A minibinder against competence protein ComK

The starting design was a 67-residue minibinder modelled along a strand of competence protein ComK, from Bacillaceae. Every structure and outcome described here was computed by a prediction model, not measured in a laboratory.

Target sequence: MNLFIQGHYIITYSLMYMISRYDRYGNPFTQIVETGRTIFINKSPIEVLAYSLRCIGCTLDGAIESSKWMLKMEKMVPIVANPFQEVVLFPTRSLTHEDSIWFNPYHIRRTSNIKGKTLIILSNLSSLYIPTRISSFNTKIQSVEQLKKMTTEVANGTFTMVLESEKRKEVKKTNTKQKD

Starting design: MTLAELVEEFFEEYFGDIDIPFTFSNVSVTVLDDGTVRIENLETGFEVYLYGQIAEDFLEYLKERMQ

This is the structural model for those sequences.
Amino acid sequence: MNLFIQGHYIITYSLMYMISRYDRYGNPFTQIVETGRTIFINKSPIEVLAYSLRCIGCTLDGAIESSKWMLKMEKMVPIVANPFQEVVLFPTRSLTHEDSIWFNPYHIRRTSNIKGKTLIILSNLSSLYIPTRISSFNTKIQSVEQLKKMTTEVANGTFTMVLESEKRKEVKKTNTKQKD
Amino acid sequence: MTLAELVEEFFEEYFGDIDIPFTFSNVSVTVLDDGTVRIENLETGFEVYLYGQIAEDFLEYLKERMQ
Repeated sequence: MNLFIQGHYIITYSLMYMISRYDRYGNPFTQIVETGRTIFINKSPIEVLAYSLRCIGCTLDGAIESSKWMLKMEKMVPIVANPFQEVVLFPTRSLTHEDSIWFNPYHIRRTSNIKGKTLIILSNLSSLYIPTRISSFNTKIQSVEQLKKMTTEVANGTFTMVLESEKRKEVKKTNTKQKD
Repeated sequence: MTLAELVEEFFEEYFGDIDIPFTFSNVSVTVLDDGTVRIENLETGFEVYLYGQIAEDFLEYLKERMQ
């Protein structure tokens, strides 16, 4: 896949994580870490995400709204970054936080609790040590897996007769609509 | 001064103390059609891409030091 279409980076299944950084002059940039390479772009992670989605016919705002609707969540939602390759990313902080790290759970092989923080082993055997508690981090991974499952079923034209759980029917305010 | 040493100097000066999971020992620098710079470690095949202004600053850095 061409990573630089019309001057924009396209997020693919190879992305392991991307992280906000600052150069020696204080200018923001993003380091995108793929399994076999690193890419440096003078854009914030949210800008990288927005441009990548635009290149494949989507918008960041639309992806956020869809995630909130599907997961019945109000904040801190994972984002379908590339529905064609089933790439769903989650941030370690709020969507616009300058210090947020965006992870692709597909590449997370193991998480370990070390002194209240999280050690992450990635698919290329590299590692990251982050100050997020492991329970919070793993909960975000679970929400990504749920979103990925739901969007894949819709995209394949598979109507899921997801009979709402007894708990969801008790909410009674809205139903998740699904296309047949 | 070798190209690899110049690349390492640029990364240190431009990005500061950044933990990059590779080393530059023997490199190839390529400028792509859109101005993106690809730096390849010829011994491992690991690639680094510099996009936009970062790429321009890198090429200017090399021009100044390779005279």

The binder's third strand paired with the target through backbone hydrogen bonds to ComK's Thr38 and Phe40. Binder residues Phe11, Phe15, Ile18, Ile20, Val48, Leu50 and Ile54 gathered around that phenylalanine, while the first helix reached target Asp23 and Arg24. Each candidate was made from the best design so far, called the reference, and compared with it.

The first candidate, L50W, enlarged a third-strand leucine that rested on target Phe40. It came out behind in the prediction. The tryptophan still touched Phe40, so the contacts did not explain the loss, though its shape may have fitted less well there.

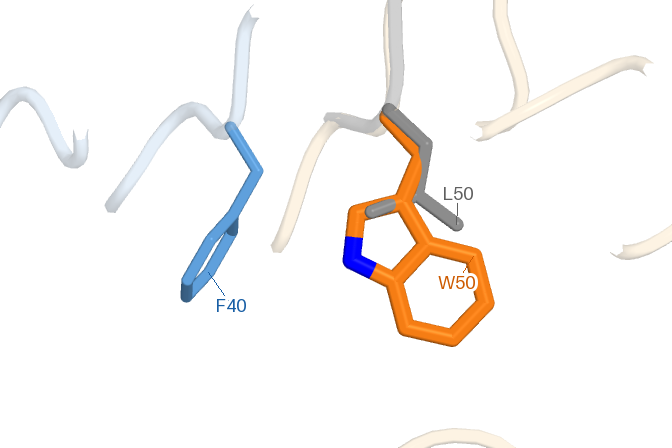
L50W beside target Phe40, with the old side chain in gray, the new one in orange and the target in blue. Only one of the repeated predictions is pictured each time, with dashes for its possible hydrogen bonds; the text counts only contacts that most of the models share.

F15D put aspartate in place of a first-helix phenylalanine that lay against target Phe29 and Phe40. Predicted affinity fell. The binder adopted a different pose, in which Asp15 only grazed target Arg109. A small, charged side chain was probably a poor substitute for a ring nestled among other rings.

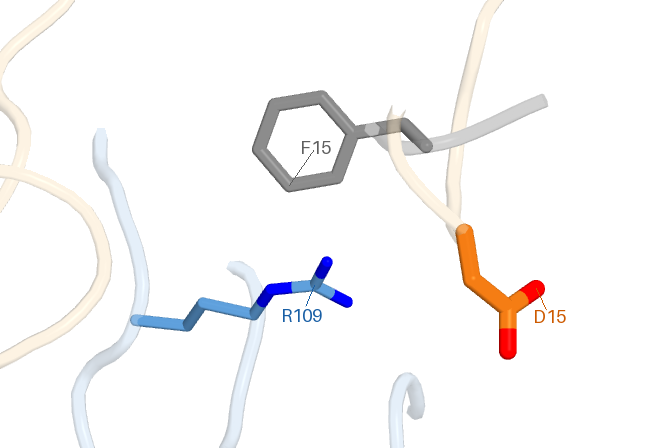
F15D near target Arg109, with the old binder laid onto the new pose.

L50I exchanged the leucine on target Phe40 for its isomer. This candidate underperformed in silico. Ile50 scarcely reached Phe40, and binder Ile54 lost target Ile41, although binder Asp34 picked up target Gln6. Taken with the tryptophan result, this suggested that leucine's shape mattered beyond its hydrophobicity.

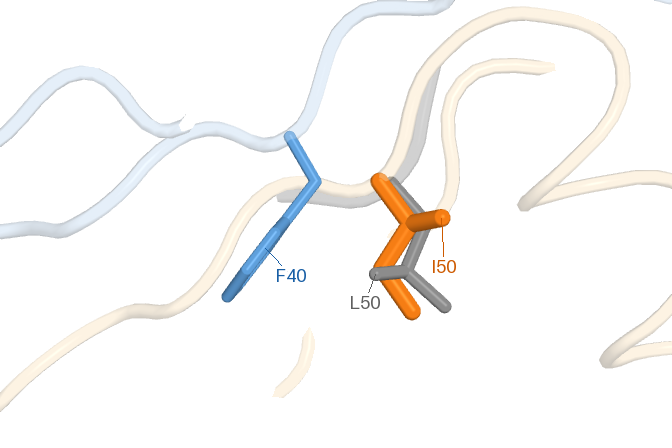
L50I beside target Phe40.

Y51R replaced a third-strand tyrosine that touched target Phe4, Gly7 and Ile41 and hydrogen-bonded to the backbones of Gly7 and Phe40. Predicted affinity fell sharply. The variant could not be placed on the target with confidence, so no new contacts could be assigned. A positive charge may have been unwelcome on this largely nonpolar patch.

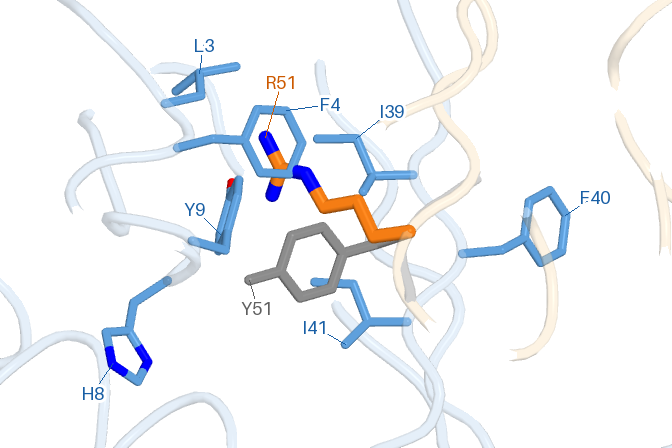
Y51R laid onto the earlier design's pose, among target residues including Phe4, Tyr9, Ile39 and Ile41.

In the second helix, I54L altered a residue in contact with target Phe29, Phe40, Ile41 and Asn42. The candidate ran about level with the reference and was not kept. Leucine lost Phe29 but held the other contacts, which apparently sufficed.

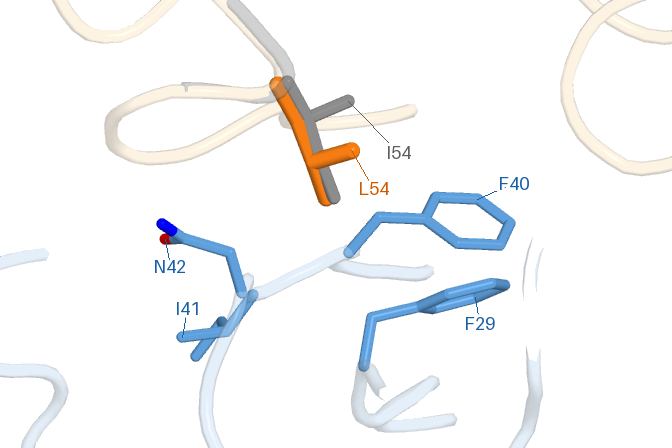
I54L with target Phe29, Phe40, Ile41 and Asn42.

D34N removed the charge from a loop aspartate that just brushed target Phe4. It came out ahead in the prediction and became the reference. Asn34 settled against target Gly7. A neutral amide of nearly the same size may have been easier to bring close to this loop, since it sheds water more readily than a carboxylate.

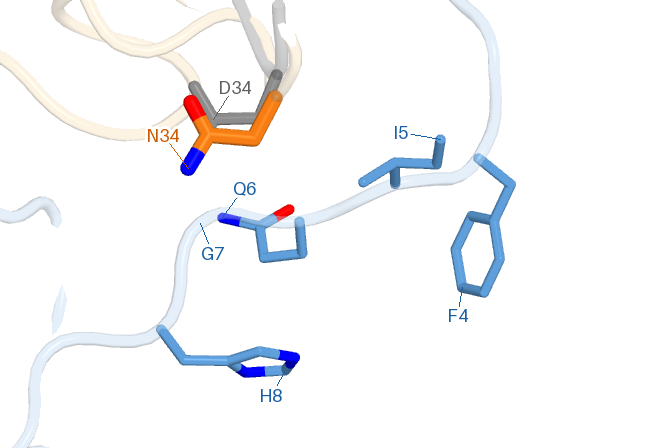
D34N beside the target stretch from Phe4 to His8.

Y51M changed the binder tyrosine that, in the new reference, lay against target Gly7, Tyr9, Ile39 and Ile41. Predicted affinity rose, and the edit was carried forward. Met51 kept the backbone hydrogen bond to target Phe40 and fitted among Phe4, His8, Tyr9, Ile39 and Ile41, while binder Tyr49 also reached Phe4. Methionine is flexible like arginine but nonpolar, which plausibly let it follow this surface better than a rigid ring.

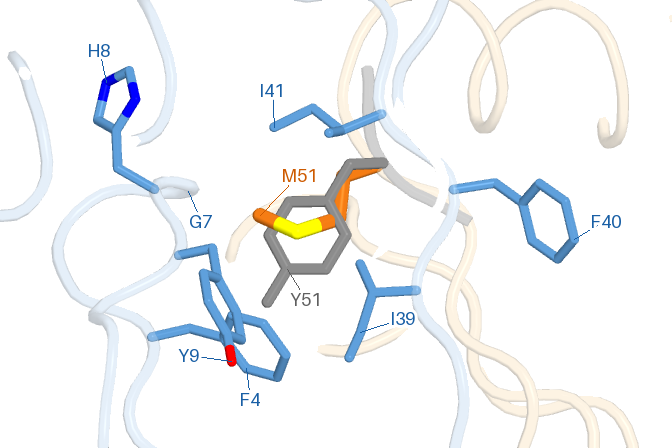
Y51M among target residues including Phe4, His8, Tyr9, Ile39 and Ile41.

I20P placed proline at a loop position that by then had no lasting contact with ComK. Predicted affinity hardly moved, and the reference stood. Proline found no steady partner either, and the loop seemed to tolerate its restricted backbone.

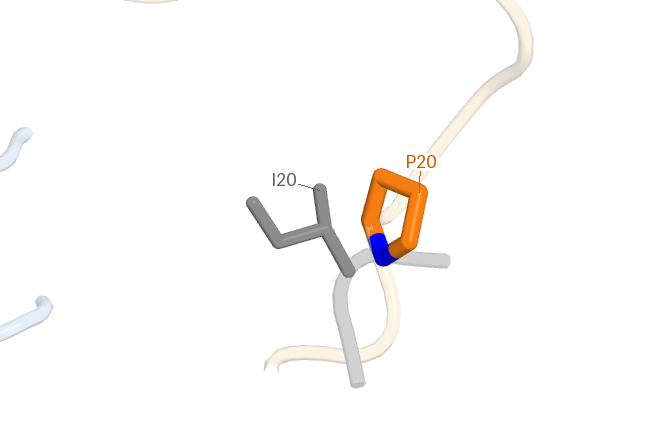
I20P, with no target residue near enough to draw.

I18E/Q53N altered both a loop isoleucine lying on target Arg21 and Phe29 and a second-helix glutamine with a backbone hydrogen bond to target Asn42. The pair underperformed in silico. Glu18 formed a salt bridge with Arg21 but gave up the packing, and Asn53 only skimmed Asn42. Elsewhere, binder Tyr14 and Ile20 gained target Asp23 and Phe40, respectively, while binder Met51 lost target His8. The salt bridge may not have repaid these losses, but neither edit could be blamed alone.

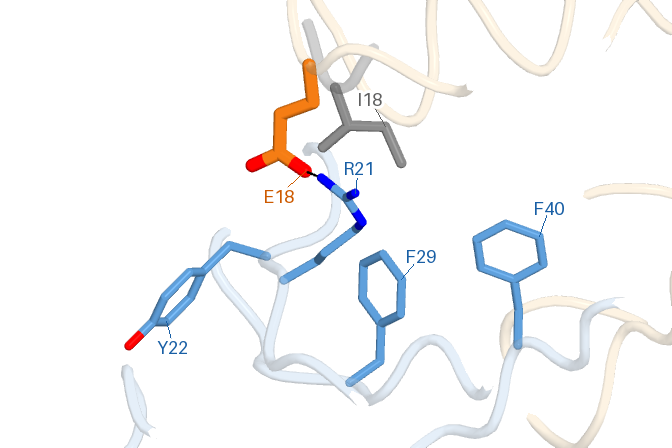
I18E with target Arg21, Tyr22, Phe29 and Phe40.

F22Y/Q53R added a hydroxyl to a loop phenylalanine touching target Thr38 and replaced the glutamine bonded to target Asn42. The prediction was essentially unchanged, and neither edit was retained. Tyr22 had no stable contact, whereas Arg53 preserved the backbone hydrogen bond. The ring's contact with Thr38 was perhaps dispensable, unless the edits offset each other.

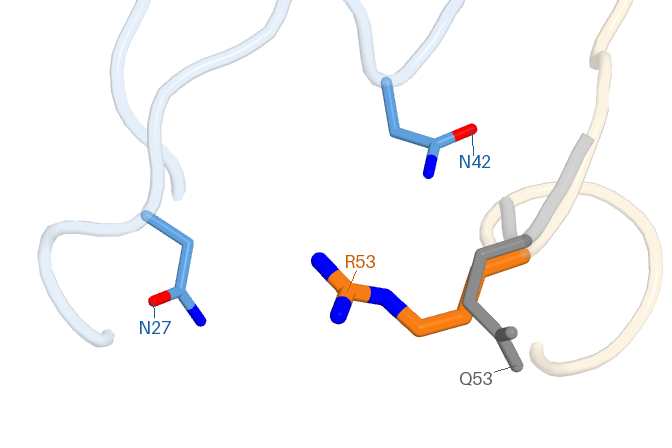
Q53R with target Asn27 and Asn42.

G52Q gave a side chain to the loop glycine after the third strand, which lightly touched target Asn42. The candidate neither gained nor lost appreciably and was set aside. Gln52 leaned on target Ile41 and binder Met51 added target Gly7, so extra contacts did not guarantee a better prediction.

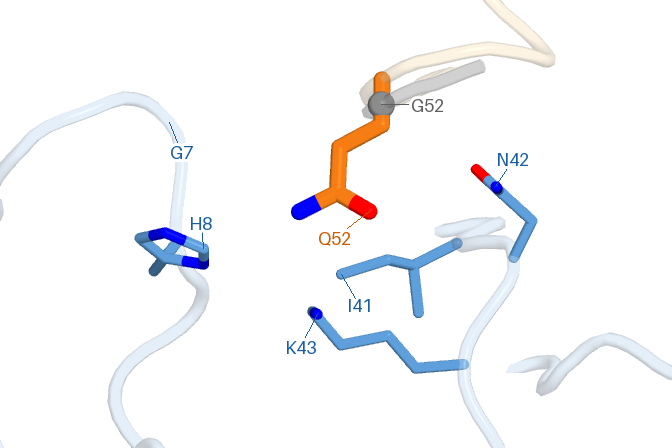
G52Q with target Gly7, His8, Ile41, Asn42 and Lys43.

T23V swapped a loop threonine, which had no regular partner on ComK, for similarly shaped valine. Predicted affinity held steady, as did the reference. Binder Ile20 regained target Phe40, but the valine itself stayed out of the interface, probably explaining the indifference.

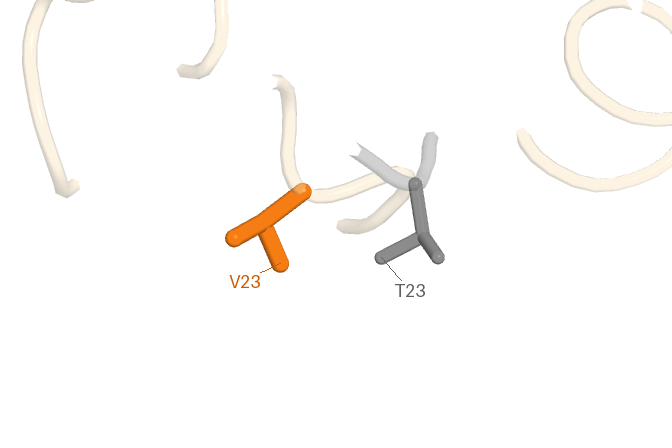
T23V, with no target residue within drawing distance.

Q53M put methionine at the binder position whose backbone bonded to target Asn42. It performed much like the reference in silico and was not adopted. The bond survived, as it had with arginine but not in the asparagine-containing pair, hinting that it mattered more than side-chain polarity.

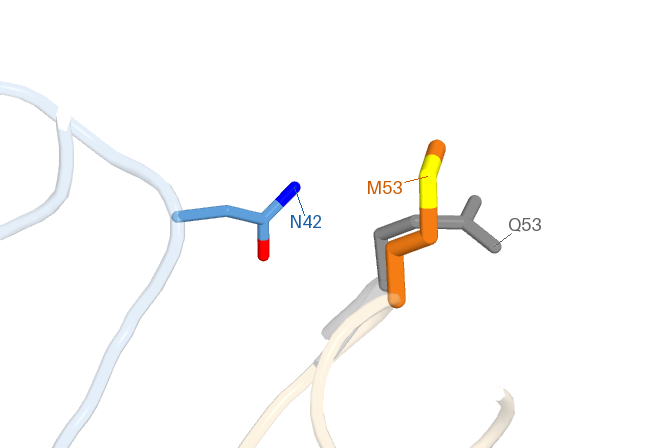
Q53M beside target Asn42.

In the first helix, E13W replaced a glutamate with a backbone hydrogen bond to target Arg24. The result was roughly a tie, leaving the reference in place. Tryptophan lay against Arg24 instead of bonding to it, and binder Gln53 added packing against target Asn42. The new contacts may have balanced the lost bond.

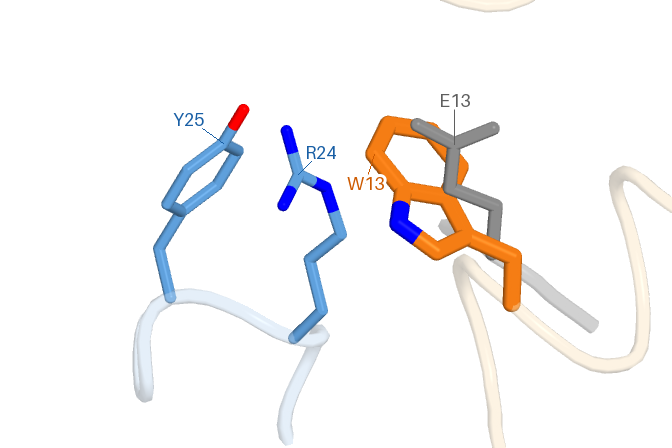
E13W with target Arg24 and Tyr25.

Y14K changed the neighbouring binder tyrosine, which in this reference made only glancing contact with target Asp23 and Arg24. The candidate outperformed the reference in silico and took its place. Lys14 lay against Asp23, formed a salt bridge with it and made a backbone hydrogen bond with Arg24. Binder Glu12 also bonded to Arg24, and binder Ile18 and Ile20 closed onto target Phe40, with Ile18 leaving target Arg21. The likely benefit was a complementary charge that left the hydrophobic cluster intact.

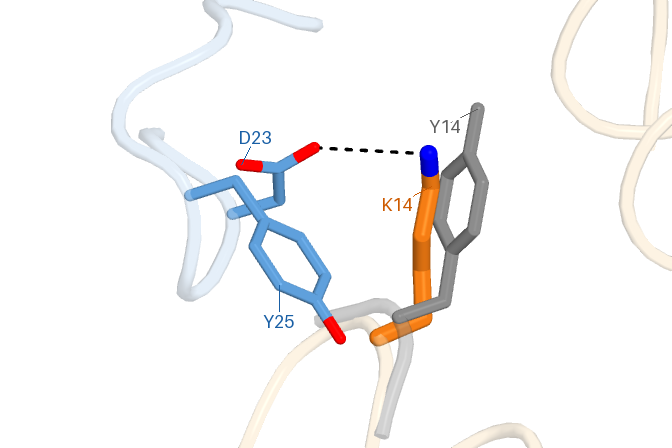
Y14K with target Asp23 and Tyr25.

I20P was then tried on this reference, where the isoleucine did touch target Phe40. Predicted affinity stayed about the same, and isoleucine was retained. Proline let the contact go, suggesting that this position contributed little to the cluster.

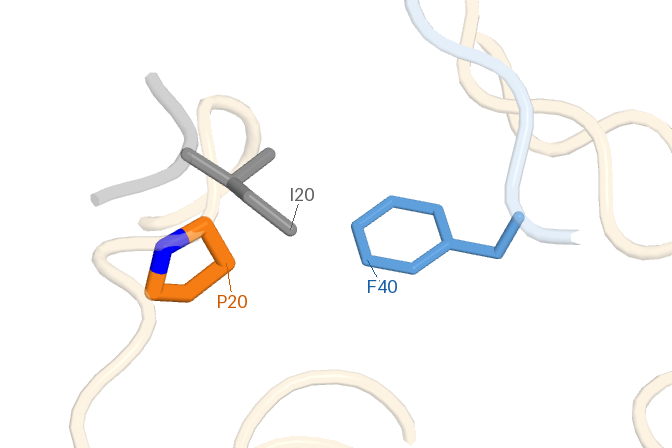
I20P beside target Phe40.

E12K/F46M reversed the charge of the first-helix glutamate whose backbone bonded to target Arg24, and replaced a third-strand phenylalanine lying across target Gly36, Arg37 and Thr38. Together the edits came out ahead in the prediction, and both were kept. Lys12 merely brushed Arg24, Met46 touched only Gly36, and binder Val48 lost target Thr38. However, binder Glu13 and Asp19 gained backbone hydrogen bonds to target Arg24 and Gln31, respectively, and binder Ile18 returned to target Arg21. The benefit may have come from this wider adjustment, and it could not be assigned to either edit.

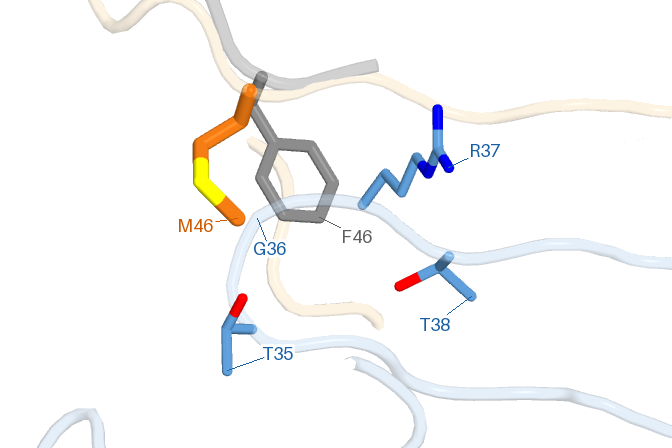
F46M with target Thr35, Gly36, Arg37 and Thr38.

Q53R, this time alone, replaced the glutamine bonded through its backbone to target Asn42. Little changed in predicted affinity, and the edit was dropped. Arginine again kept the bond, consistent with a tolerant position, while binder Ile18 lost target Phe29 at no evident cost.

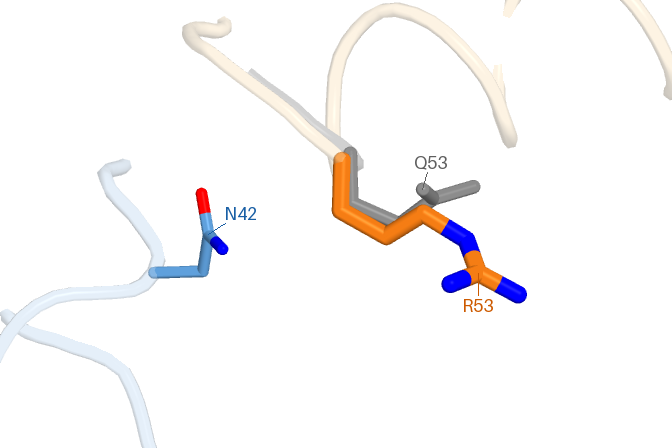
Q53R beside target Asn42.

The best design overall carried E12K/Y14K/D34N/F46M/Y51M. It came out far ahead of the starting design in the prediction, and its interface was modelled with confidence.

Final design: MTLAELVEEFFKEKFGDIDIPFTFSNVSVTVLDNGTVRIENLETGMEVYLMGQIAEDFLEYLKERMQ

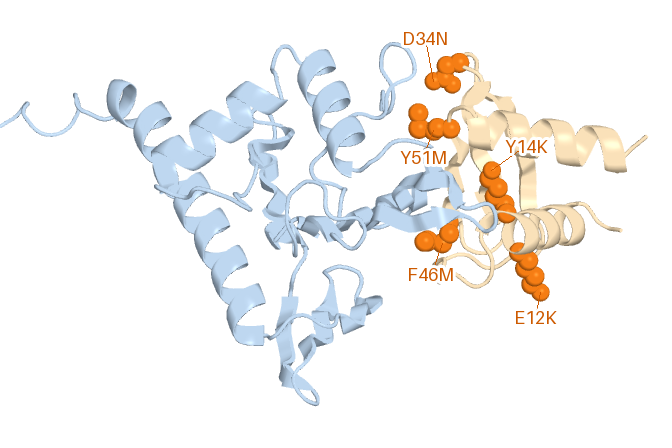
The whole final complex, with ComK in pale blue, the binder in pale orange and the side chains that differ from the start as orange spheres.

Against ComK, the predictions favored a binder that paired the backbone of residues 47, 49 and 51 with target Gly36, Thr38 and Phe40, and surrounded Phe40 and nearby Phe29 with nonpolar side chains. Within that cluster they preferred phenylalanine at binder position 15 and leucine at 50, while 54 accepted isoleucine or leucine. They also favored flexible, nonpolar methionine at 51, a neutral amide at 34 near target Gly7, and lysine at 14 opposite target Asp23. Binder Lys12 and Met46 were supported only as a pair, and positions 13, 20, 23 and 52 were indifferent to the edits tried, as was 53 when its backbone bond survived. The changes to avoid, by these predictions, were aspartate at 15, arginine at 51, a bulkier or beta-branched residue at 50, and glutamate at 18 combined with asparagine at 53.